Interviewer: How does an antibody grip helices and loops where charged side chains mingle with hydrophobic ones? That is the problem posed by this bacterial aspartate/homoserine dehydrogenase NAD-binding domain-containing protein.

The target is: MTEHNIAIVGLGRVGTVFLQRMLARREEGVNIVRVAQLSKTDGLKMAEEAGLPTGTIDDIVAEGSGVDVIFDLTGSPDVRQQLREKLAAAGNRHTVIAPESIARLMWTLMETGEDLPEVHAAGGY

The starting antibody Fv is: VH: QVQLVESGGGVVKPGGSLRVSCVVSGFTFSKRDMHWVRQAPGKGLEWVSSIDNKGKFTNYAESVKGRFTISRDNAKNSLYLQMNSLRAEDTAVYYCARRDRRSSPSLAFDPWGQGTLVTVSS VL: QAVVTQPPSVSGAPGQRVIISCTGSGSNILEENPVHWYQQLPGTAPKLLIYGNNKRPSGVPDRFSGSKSGTSASLAITGLQAEDEADYYCQSVDLILRAVFGGGTKLTVL

Predicted complex (target, then binder):
């Protein structure tokens, strides 16, 4: 089985809803490796209730190439820069930092998902 | 041709235990999350429990947490609900339901089984 | 605790339009999460009628429609028919993916 190993940084309003949607996709191969948040939020409570590992940006970087994508949902240029620097210092060329715009694009696609295409009838996309 | 067939309901005394089962066909059971939803006579629908496709993650309504255990056997296409320390308020028709995937978060239910009646009575 | 409320009953004459409301209280549950609707005919299991606020599964007539705005959602039934007499439930989800059902609305066709 191929899993998509993700980490989420920032559990404000956007990050919390994104985490909920990713929890709903675990049956489809989404594996949430770790979540980082500095303050107590509903999203942090949610992550803890779901039994997800929580921690810092350093904890996420320490997972190495075990993380495919880090979703940076903080809106902070400083956080984005720290992630880039820490990944570079670790020699990690595997892990991709995804900005909020990518998370929102994925959201749009997930919210408009369809049944299996009509494979037994001519289908579109 | 998708079918969900519940069984194992019956009459049980308060404090007793009962296991209800749901046998499925017409889809790849091992790829789908499953749920139990109940309906007390003359009352509305109440979500009870969920289990992911691999049986790794479970969740429960507060009213049943600690007393009920959801489980699955993917080789037998079967979903189970072990109900312990039963109370009068657990009297209900118990439906198994498949989590729908067509929207996110997709916690719509399609299809539902016919239900099995559990009566907790002294 | 997320709570979803519905009127206990609505009625209409054949051919009329009825609307069944669904309101979330004390939270953003309906603002951030989709609402689904079920029809339960007497003595039967619930059937998915509307999913994702406004989408119809195959086989559901287009006289059934759903909408959502803010903390409120609606099921509209036009061209009311005798066989529409049933209980209708709305449903959403809380932050930890537990389903939350409304109390149900009994539709009577006069």
């Amino acid at each position: 089985m191929t899993e998509h190993n993700i980490a989420i940084v920032g559990l404000g309003r956007v990050g919390t809803v994104f985490l909920q949607r990713m929890l709903a996709r675990r049956e489809e191969g989404v594996n949430i490796v770790r979540v980082a948040q500095l303050s107590k939020t509903d999203g942090l409570k949610m992550a803890e209730e779901a039994g997800l590992p929580t921690g810092t940006i350093d904890d996420i970087v320490a997972e190495g190439s075990g993380v495919d994508v880090i979703f940076d949902l903080t809106g902070s240029p400083d956080v984005r820069q720290q992630l880039r620097e820490k990944l570079a210092a670790a020699g990690n060329r595997h892990t991709v930092i995804a900005p909020e715009s990518i998370a929102r694009l994925m959201w749009t696609l997930m919210e408009t998902g369809e049944d299996l295409p009509e494979v037994h009838a001519a289908g579109g996309y | 041709q998708v079918q969900l067939v519940e069984s194992g309901g019956g009459v049980v005394k308060p404090g007793g235990s009962l296991r209800v089962s749901c046998v499925v066909s017409g889809f790849t059971f091992s790829k789908r999350d499953m749920h139990w939803v109940r309906q007390a006579p003359g009352k509305g629908l109440e979500w009870v429990s969920s289990i992911d496709n691999k049986g790794k993650f479970t969740n429960y309504a507060e009213s049943v947490k600690g007393r009920f255990t959801i489980s699955r056997d993917n080789a037998k296409n079967s979903l189970y609900l072990q109900m312990n320390s039963l109370r009068a308020e657990d009297t209900a028709v118990y439906y198994c339901a498949r989590r729908d995937r067509r929207s996110s978060p997709s916690l719509a239910f399609d299809p539902w089984g016919q239900g099995t009646l559990v009566t907790v009575s002294s | 605790q997320a709570v979803v409320t519905q009127p206990p009953s609505v009625s209409g004459a054949p051919g009329q339009r009825v609307i069944i409301s669904c309101t979330g209280s004390g939270s953003n549950i309906l603002e951030e999460n989709p609402v689904h609707w079920y029809q339960q005919l007497p003595g039967t299991a619930p059937k998915l009628l509307i999913y994702g606020n406004n989408k119809r599964p195959s086989g559901v007539p287009d006289r059934f429609s759903g909408s959502k705005s803010g903390t409120s959602a609606s099921l509209a039934i036009t061209g009311l028919q005798a066989e529409d007499e049933a209980d209708y439930y709305c449903q959403s989800v809380d932050l930890i993916l537990r389903a939350v059902f409304g109390g149900g609305t009994k539709l009577t066709v006069l």

Designer: Every structure and outcome here is computed rather than measured. Numbering runs sequentially along each chain, and residues without a heavy-chain or light-chain label are the target's.

Interviewer: The first candidate changes heavy-chain phenylalanine 57 to serine, light-chain proline 34 to serine and light-chain aspartate 94 to tyrosine. The phenylalanine rests against Arg26, the proline has no stable contact, and the aspartate's backbone hydrogen-bonds to Gln20. Would binding be worse or better?

Designer: Worse, by prediction. No reliable pose emerges, so the contacts cannot say why. The starting design stays.

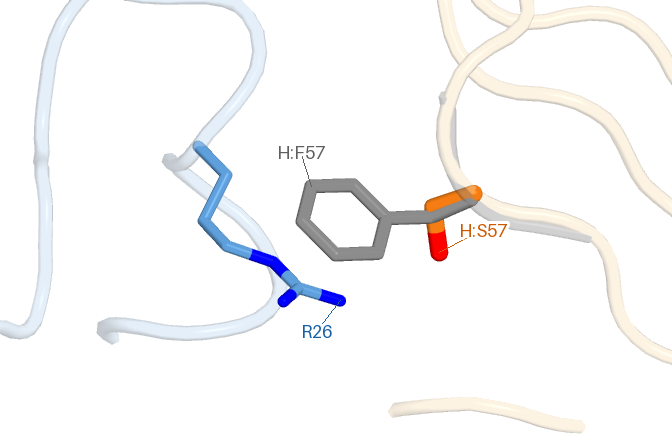
Heavy-chain phenylalanine 57 to serine, overlaid on the earlier pose near Arg26, with the old side chain gray, the new orange and target residues blue. Here and below, any dashes link polar atoms that lie close in one sampled model; the text follows the consensus of the predictions, so the two can differ.

Interviewer: Light-chain Glu32 forms a salt bridge with Arg13, and its backbone bonds to Arg21. Following glutamate 32 to isoleucine, how does binding compare?

Designer: It is predicted to improve, making this the running best. Isoleucine keeps the backbone bond and meets Val17, suggesting hydrophobic contact is worth more here than the charge pair.

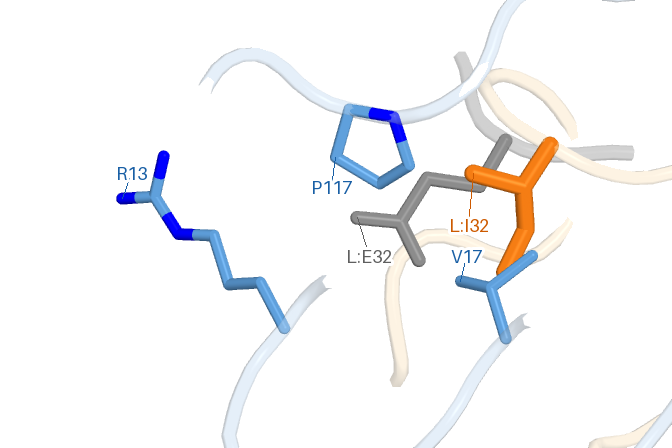
Light-chain glutamate 32 to isoleucine, with target Arg13 and Val17.

Interviewer: Heavy-chain Asp52 has no regular partner, and heavy-chain Asn53 grazes Glu27. Do aspartate 52 to asparagine and asparagine 53 to proline together weaken or strengthen association?

Designer: They greatly weaken it in the model, leaving the pose uncertain. Proline may distort the loop, but neither substitution is isolated.

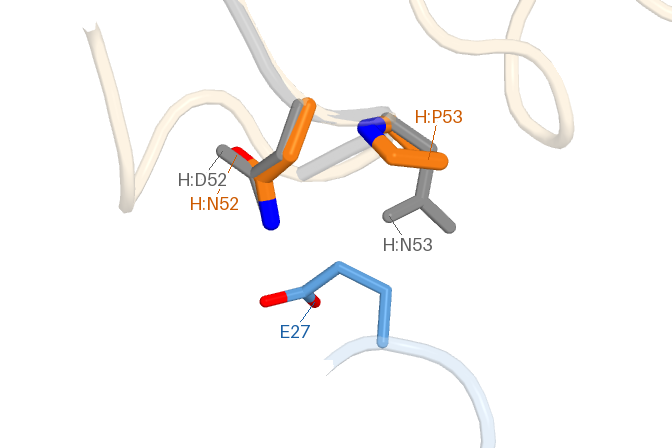
Heavy-chain aspartate 52 to asparagine and asparagine 53 to proline, overlaid on the earlier pose near target Glu27.

Interviewer: Heavy-chain Pro105 lies against Arg21. With proline 105 to tryptophan, plus heavy-chain aspartate 52 to glycine, is binding tightened or loosened?

Designer: Tightened, as modelled, and both carry forward. Tryptophan spans Arg21 and Glu111, while glycine brushes Glu27. The pose shifts, and the backbone of heavy-chain residues 53 to 55 hydrogen-bonds to Glu27. The larger ring may help, as may removing an acid near Glu27.

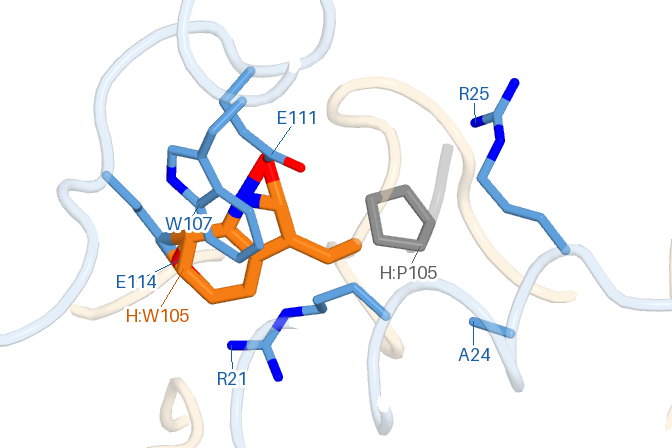
Heavy-chain proline 105 to tryptophan, with target Arg21, Arg25 and Glu111.

Interviewer: Light-chain Asn28 makes no consistent contact. What is the net effect of asparagine 28 to tryptophan?

Designer: A predicted gain, which is kept. The ring lies across Arg13, Thr16, Val17 and Asp42 and hydrogen-bonds to Asp42, probably exploiting unused surface.

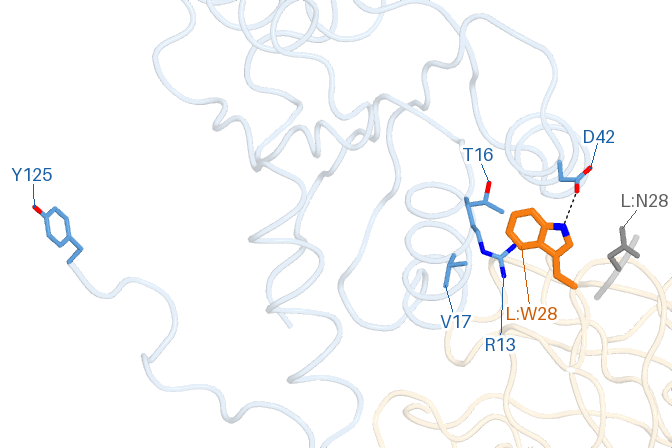
Light-chain asparagine 28 to tryptophan, with target Arg13, Thr16, Val17 and Asp42.

Interviewer: Heavy-chain Ser104 touches Met110 and bonds to its backbone. What happens to binding with serine 104 to arginine?

Designer: It is expected to fall. Arginine pairs with Glu28 but leaves Met110 and presses against positively charged Arg25, apparently a poor trade in this setting.

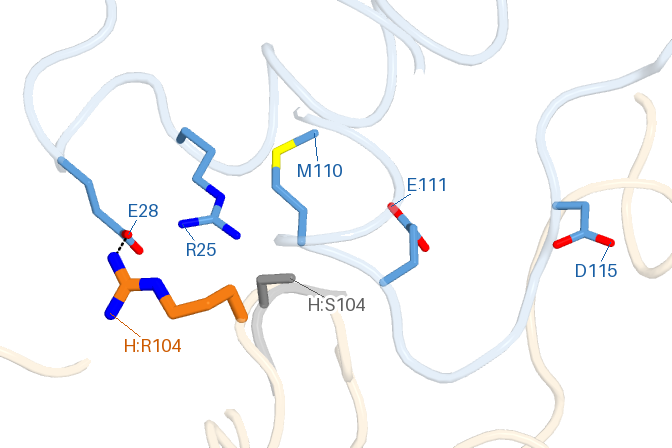
Heavy-chain serine 104 to arginine, with target Arg25, Glu28 and Met110.

Interviewer: Next come heavy-chain glycine 55 to histidine, light-chain asparagine 33 to glutamine and light-chain aspartate 94 to threonine. The glycine's backbone bonds to Glu27, and the others bond to Gln20. Would binding be worse or better?

Designer: Far worse, as computed. Both Gln20 bonds survive, but heavy-chain residues 55 to 57 lose their backbone bonds to Glu27. That implicates histidine without proving it responsible.

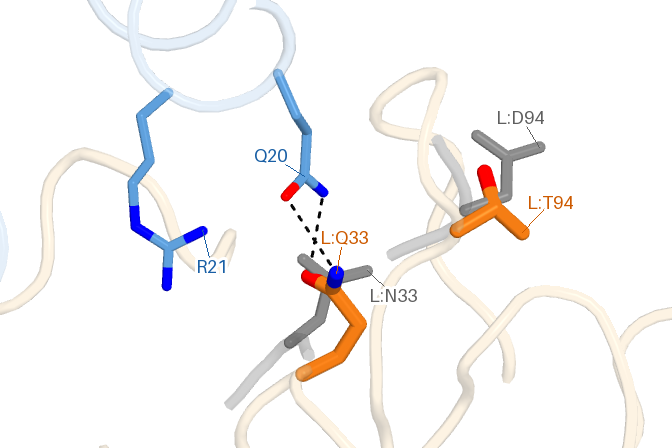
Light-chain asparagine 33 to glutamine and aspartate 94 to threonine, with target Gln20 and Arg21.

Interviewer: Light-chain Leu97 nestles among Gln20, Leu23 and Ala24. How does leucine 97 to phenylalanine compare with the running best?

Designer: Predicted binding is much poorer. The ring retains only Ala24, and heavy-chain hydrogen bonds to Glu27 and Met110 are lost. It probably fits badly enough to disturb distant contacts.

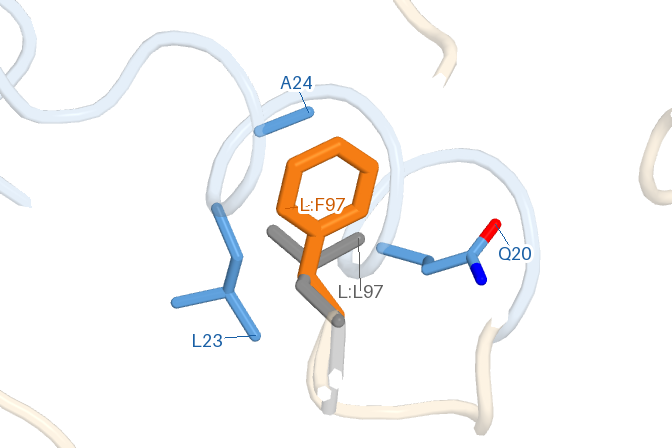
Light-chain leucine 97 to phenylalanine, with target Gln20, Leu23 and Ala24.

Interviewer: Light-chain Ile32 touches Val17 and bonds to Arg21. Does isoleucine 32 to leucine weaken or strengthen association?

Designer: It weakens the modelled association. Leucine reaches Arg13 and Val17 but loses the backbone bond to Arg21, so branching seems to matter.

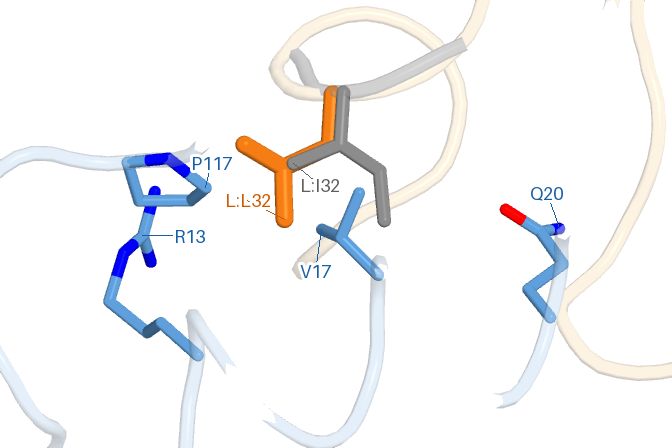
Light-chain isoleucine 32 to leucine, with target Arg13 and Val17.

Interviewer: Heavy-chain Phe57 now covers Arg26 and Glu27, its backbone bonding to the latter. Does phenylalanine 57 to leucine tighten or loosen binding?

Designer: It loosens predicted binding sharply. Leucine keeps those contacts, but heavy-chain Gly55 loses its bond to Glu27 and heavy-chain Lys56 its packing there. Perhaps the ring braces the loop.

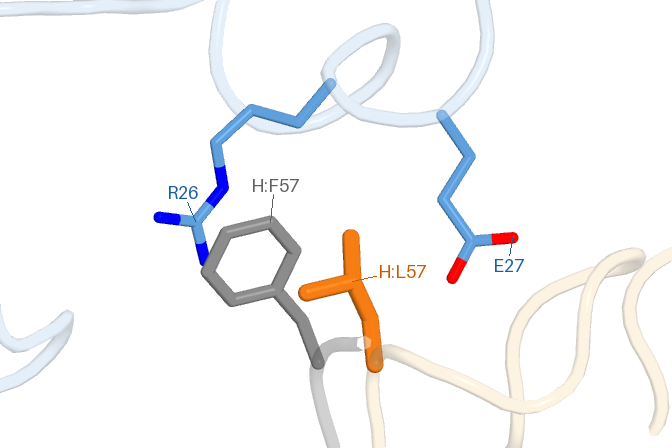
Heavy-chain phenylalanine 57 to leucine, with target Arg26 and Glu27.

Interviewer: Light-chain Trp28 covers the patch around Val17 and Asp42, and light-chain Leu97 that around Leu23. What is the net effect of tryptophan 28 to tyrosine with leucine 97 to tyrosine?

Designer: A large predicted loss. Light-chain Tyr28 only skims Arg13 and Thr16, and light-chain Tyr97, like phenylalanine, keeps only Ala24. Both plausibly contribute.

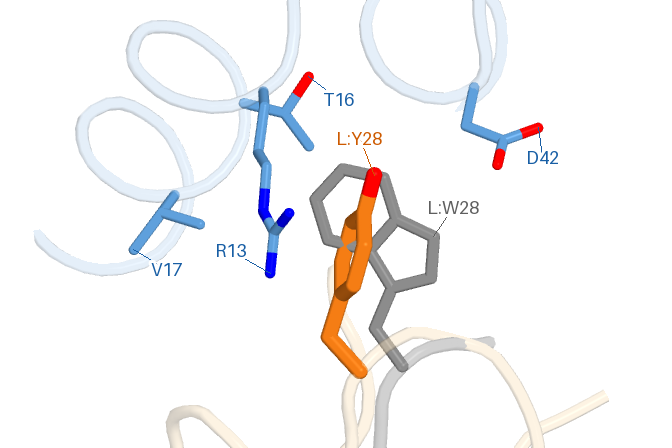
Light-chain tryptophan 28 to tyrosine, with target Arg13, Thr16, Val17 and Asp42.

Interviewer: Light-chain Glu31 forms a salt bridge with Arg13. What happens with glutamate 31 to asparagine?

Designer: Computed binding goes down. The shorter, neutral side chain finds no lasting partner, suggesting this charge pair is useful.

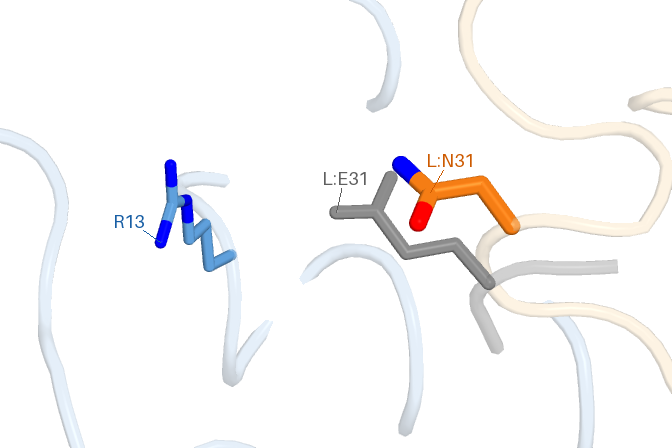
Light-chain glutamate 31 to asparagine, with target Arg13.

Interviewer: Take three heavy-chain substitutions: aspartate 33 to tryptophan, aspartate 100 to tyrosine and serine 104 to arginine. The first aspartate sits near like-charged Glu28, the second has no stable contact, and the serine holds Met110. Would binding be worse or better?

Designer: Better, by prediction, so all three join the running best. Tryptophan contacts Ala24, Arg26 and Glu28 and bonds to Arg26's backbone. Tyrosine finds no regular partner, and arginine, unfavorable alone earlier, sits near Arg25. Replacing repulsion with packing may explain the gain, though no candidate isolates it.

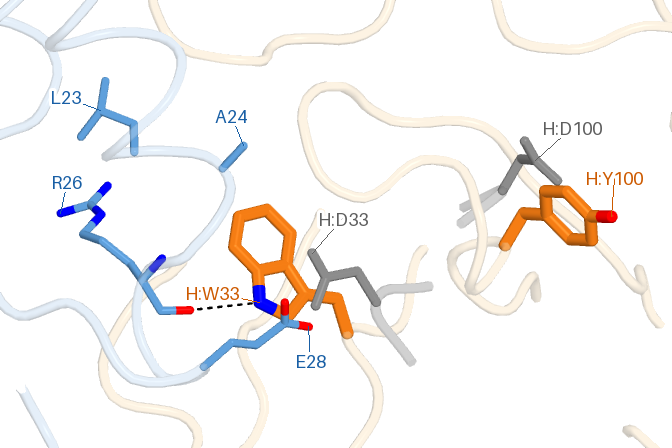
Heavy-chain aspartate 33 to tryptophan and aspartate 100 to tyrosine, with target Ala24, Arg26 and Glu28.

Interviewer: That heavy-chain arginine neighbors Arg25, while heavy-chain Gly55 bonds to Glu27. How does the binder fare following glycine 55 to valine and arginine 104 to isoleucine?

Designer: Far worse, in the model. Valine keeps the bond and isoleucine leans on Arg25, but heavy-chain Trp33 and Asn53 lose bonds to the target's backbone. As with histidine, replacing glycine may strain the loop.

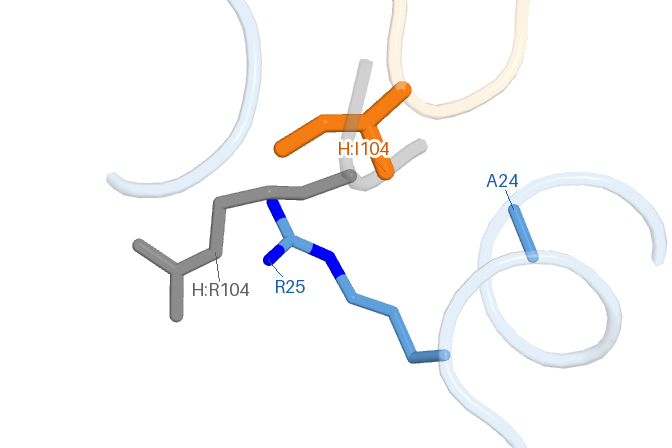
Heavy-chain arginine 104 to isoleucine, with target Ala24 and Arg25.

Interviewer: Heavy-chain Arg99 bonds to Ala24's backbone and pairs with Glu28. Does arginine 99 to glycine weaken or strengthen association?

Designer: It is predicted to weaken it, probably because glycine supplies neither interaction. Heavy-chain Trp33 and Asn53 again lose their bonds to the target's backbone.

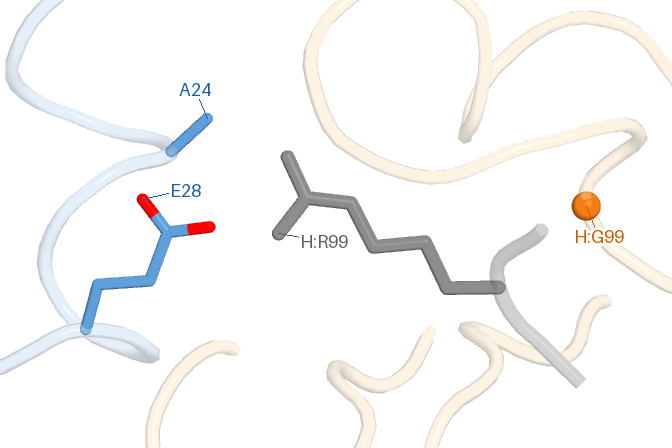
Heavy-chain arginine 99 to glycine, with target Ala24 and Glu28.

Interviewer: Which design is best overall?

Designer: The one carrying heavy-chain Trp33, Gly52, Tyr100, Arg104 and Trp105 with light-chain Trp28 and Ile32. Its interface is confidently modelled, and its predicted binding far exceeds the starting design's.

Its sequence is: VH: QVQLVESGGGVVKPGGSLRVSCVVSGFTFSKRWMHWVRQAPGKGLEWVSSIGNKGKFTNYAESVKGRFTISRDNAKNSLYLQMNSLRAEDTAVYYCARRYRRSRWSLAFDPWGQGTLVTVSS VL: QAVVTQPPSVSGAPGQRVIISCTGSGSWILEINPVHWYQQLPGTAPKLLIYGNNKRPSGVPDRFSGSKSGTSASLAITGLQAEDEADYYCQSVDLILRAVFGGGTKLTVL

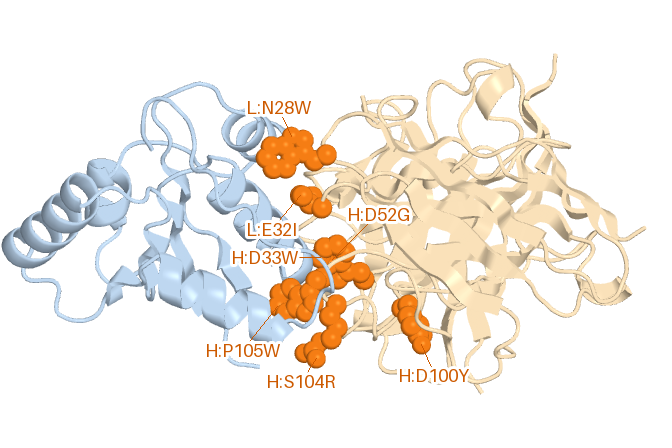
The final complex, with the target pale blue, the binder pale orange and substituted side chains as orange spheres.

Interviewer: What does this target want from a binder?

Designer: The predictions favor tryptophan at light-chain 28 and, within combined substitutions, at heavy-chain 33 and 105. They favor light-chain Ile32 against Val17, light-chain Leu97 against Leu23 and Ala24, and salt bridges from light-chain Glu31 to Arg13 and heavy-chain Arg99 to Glu28. Glu27 is held by the backbone of heavy-chain residues 53 to 57, apparently helped by that loop's glycines and phenylalanine. They argue against proline or added bulk in that loop, aromatic rings at light-chain 97, and assuming that similar hydrophobic side chains are interchangeable.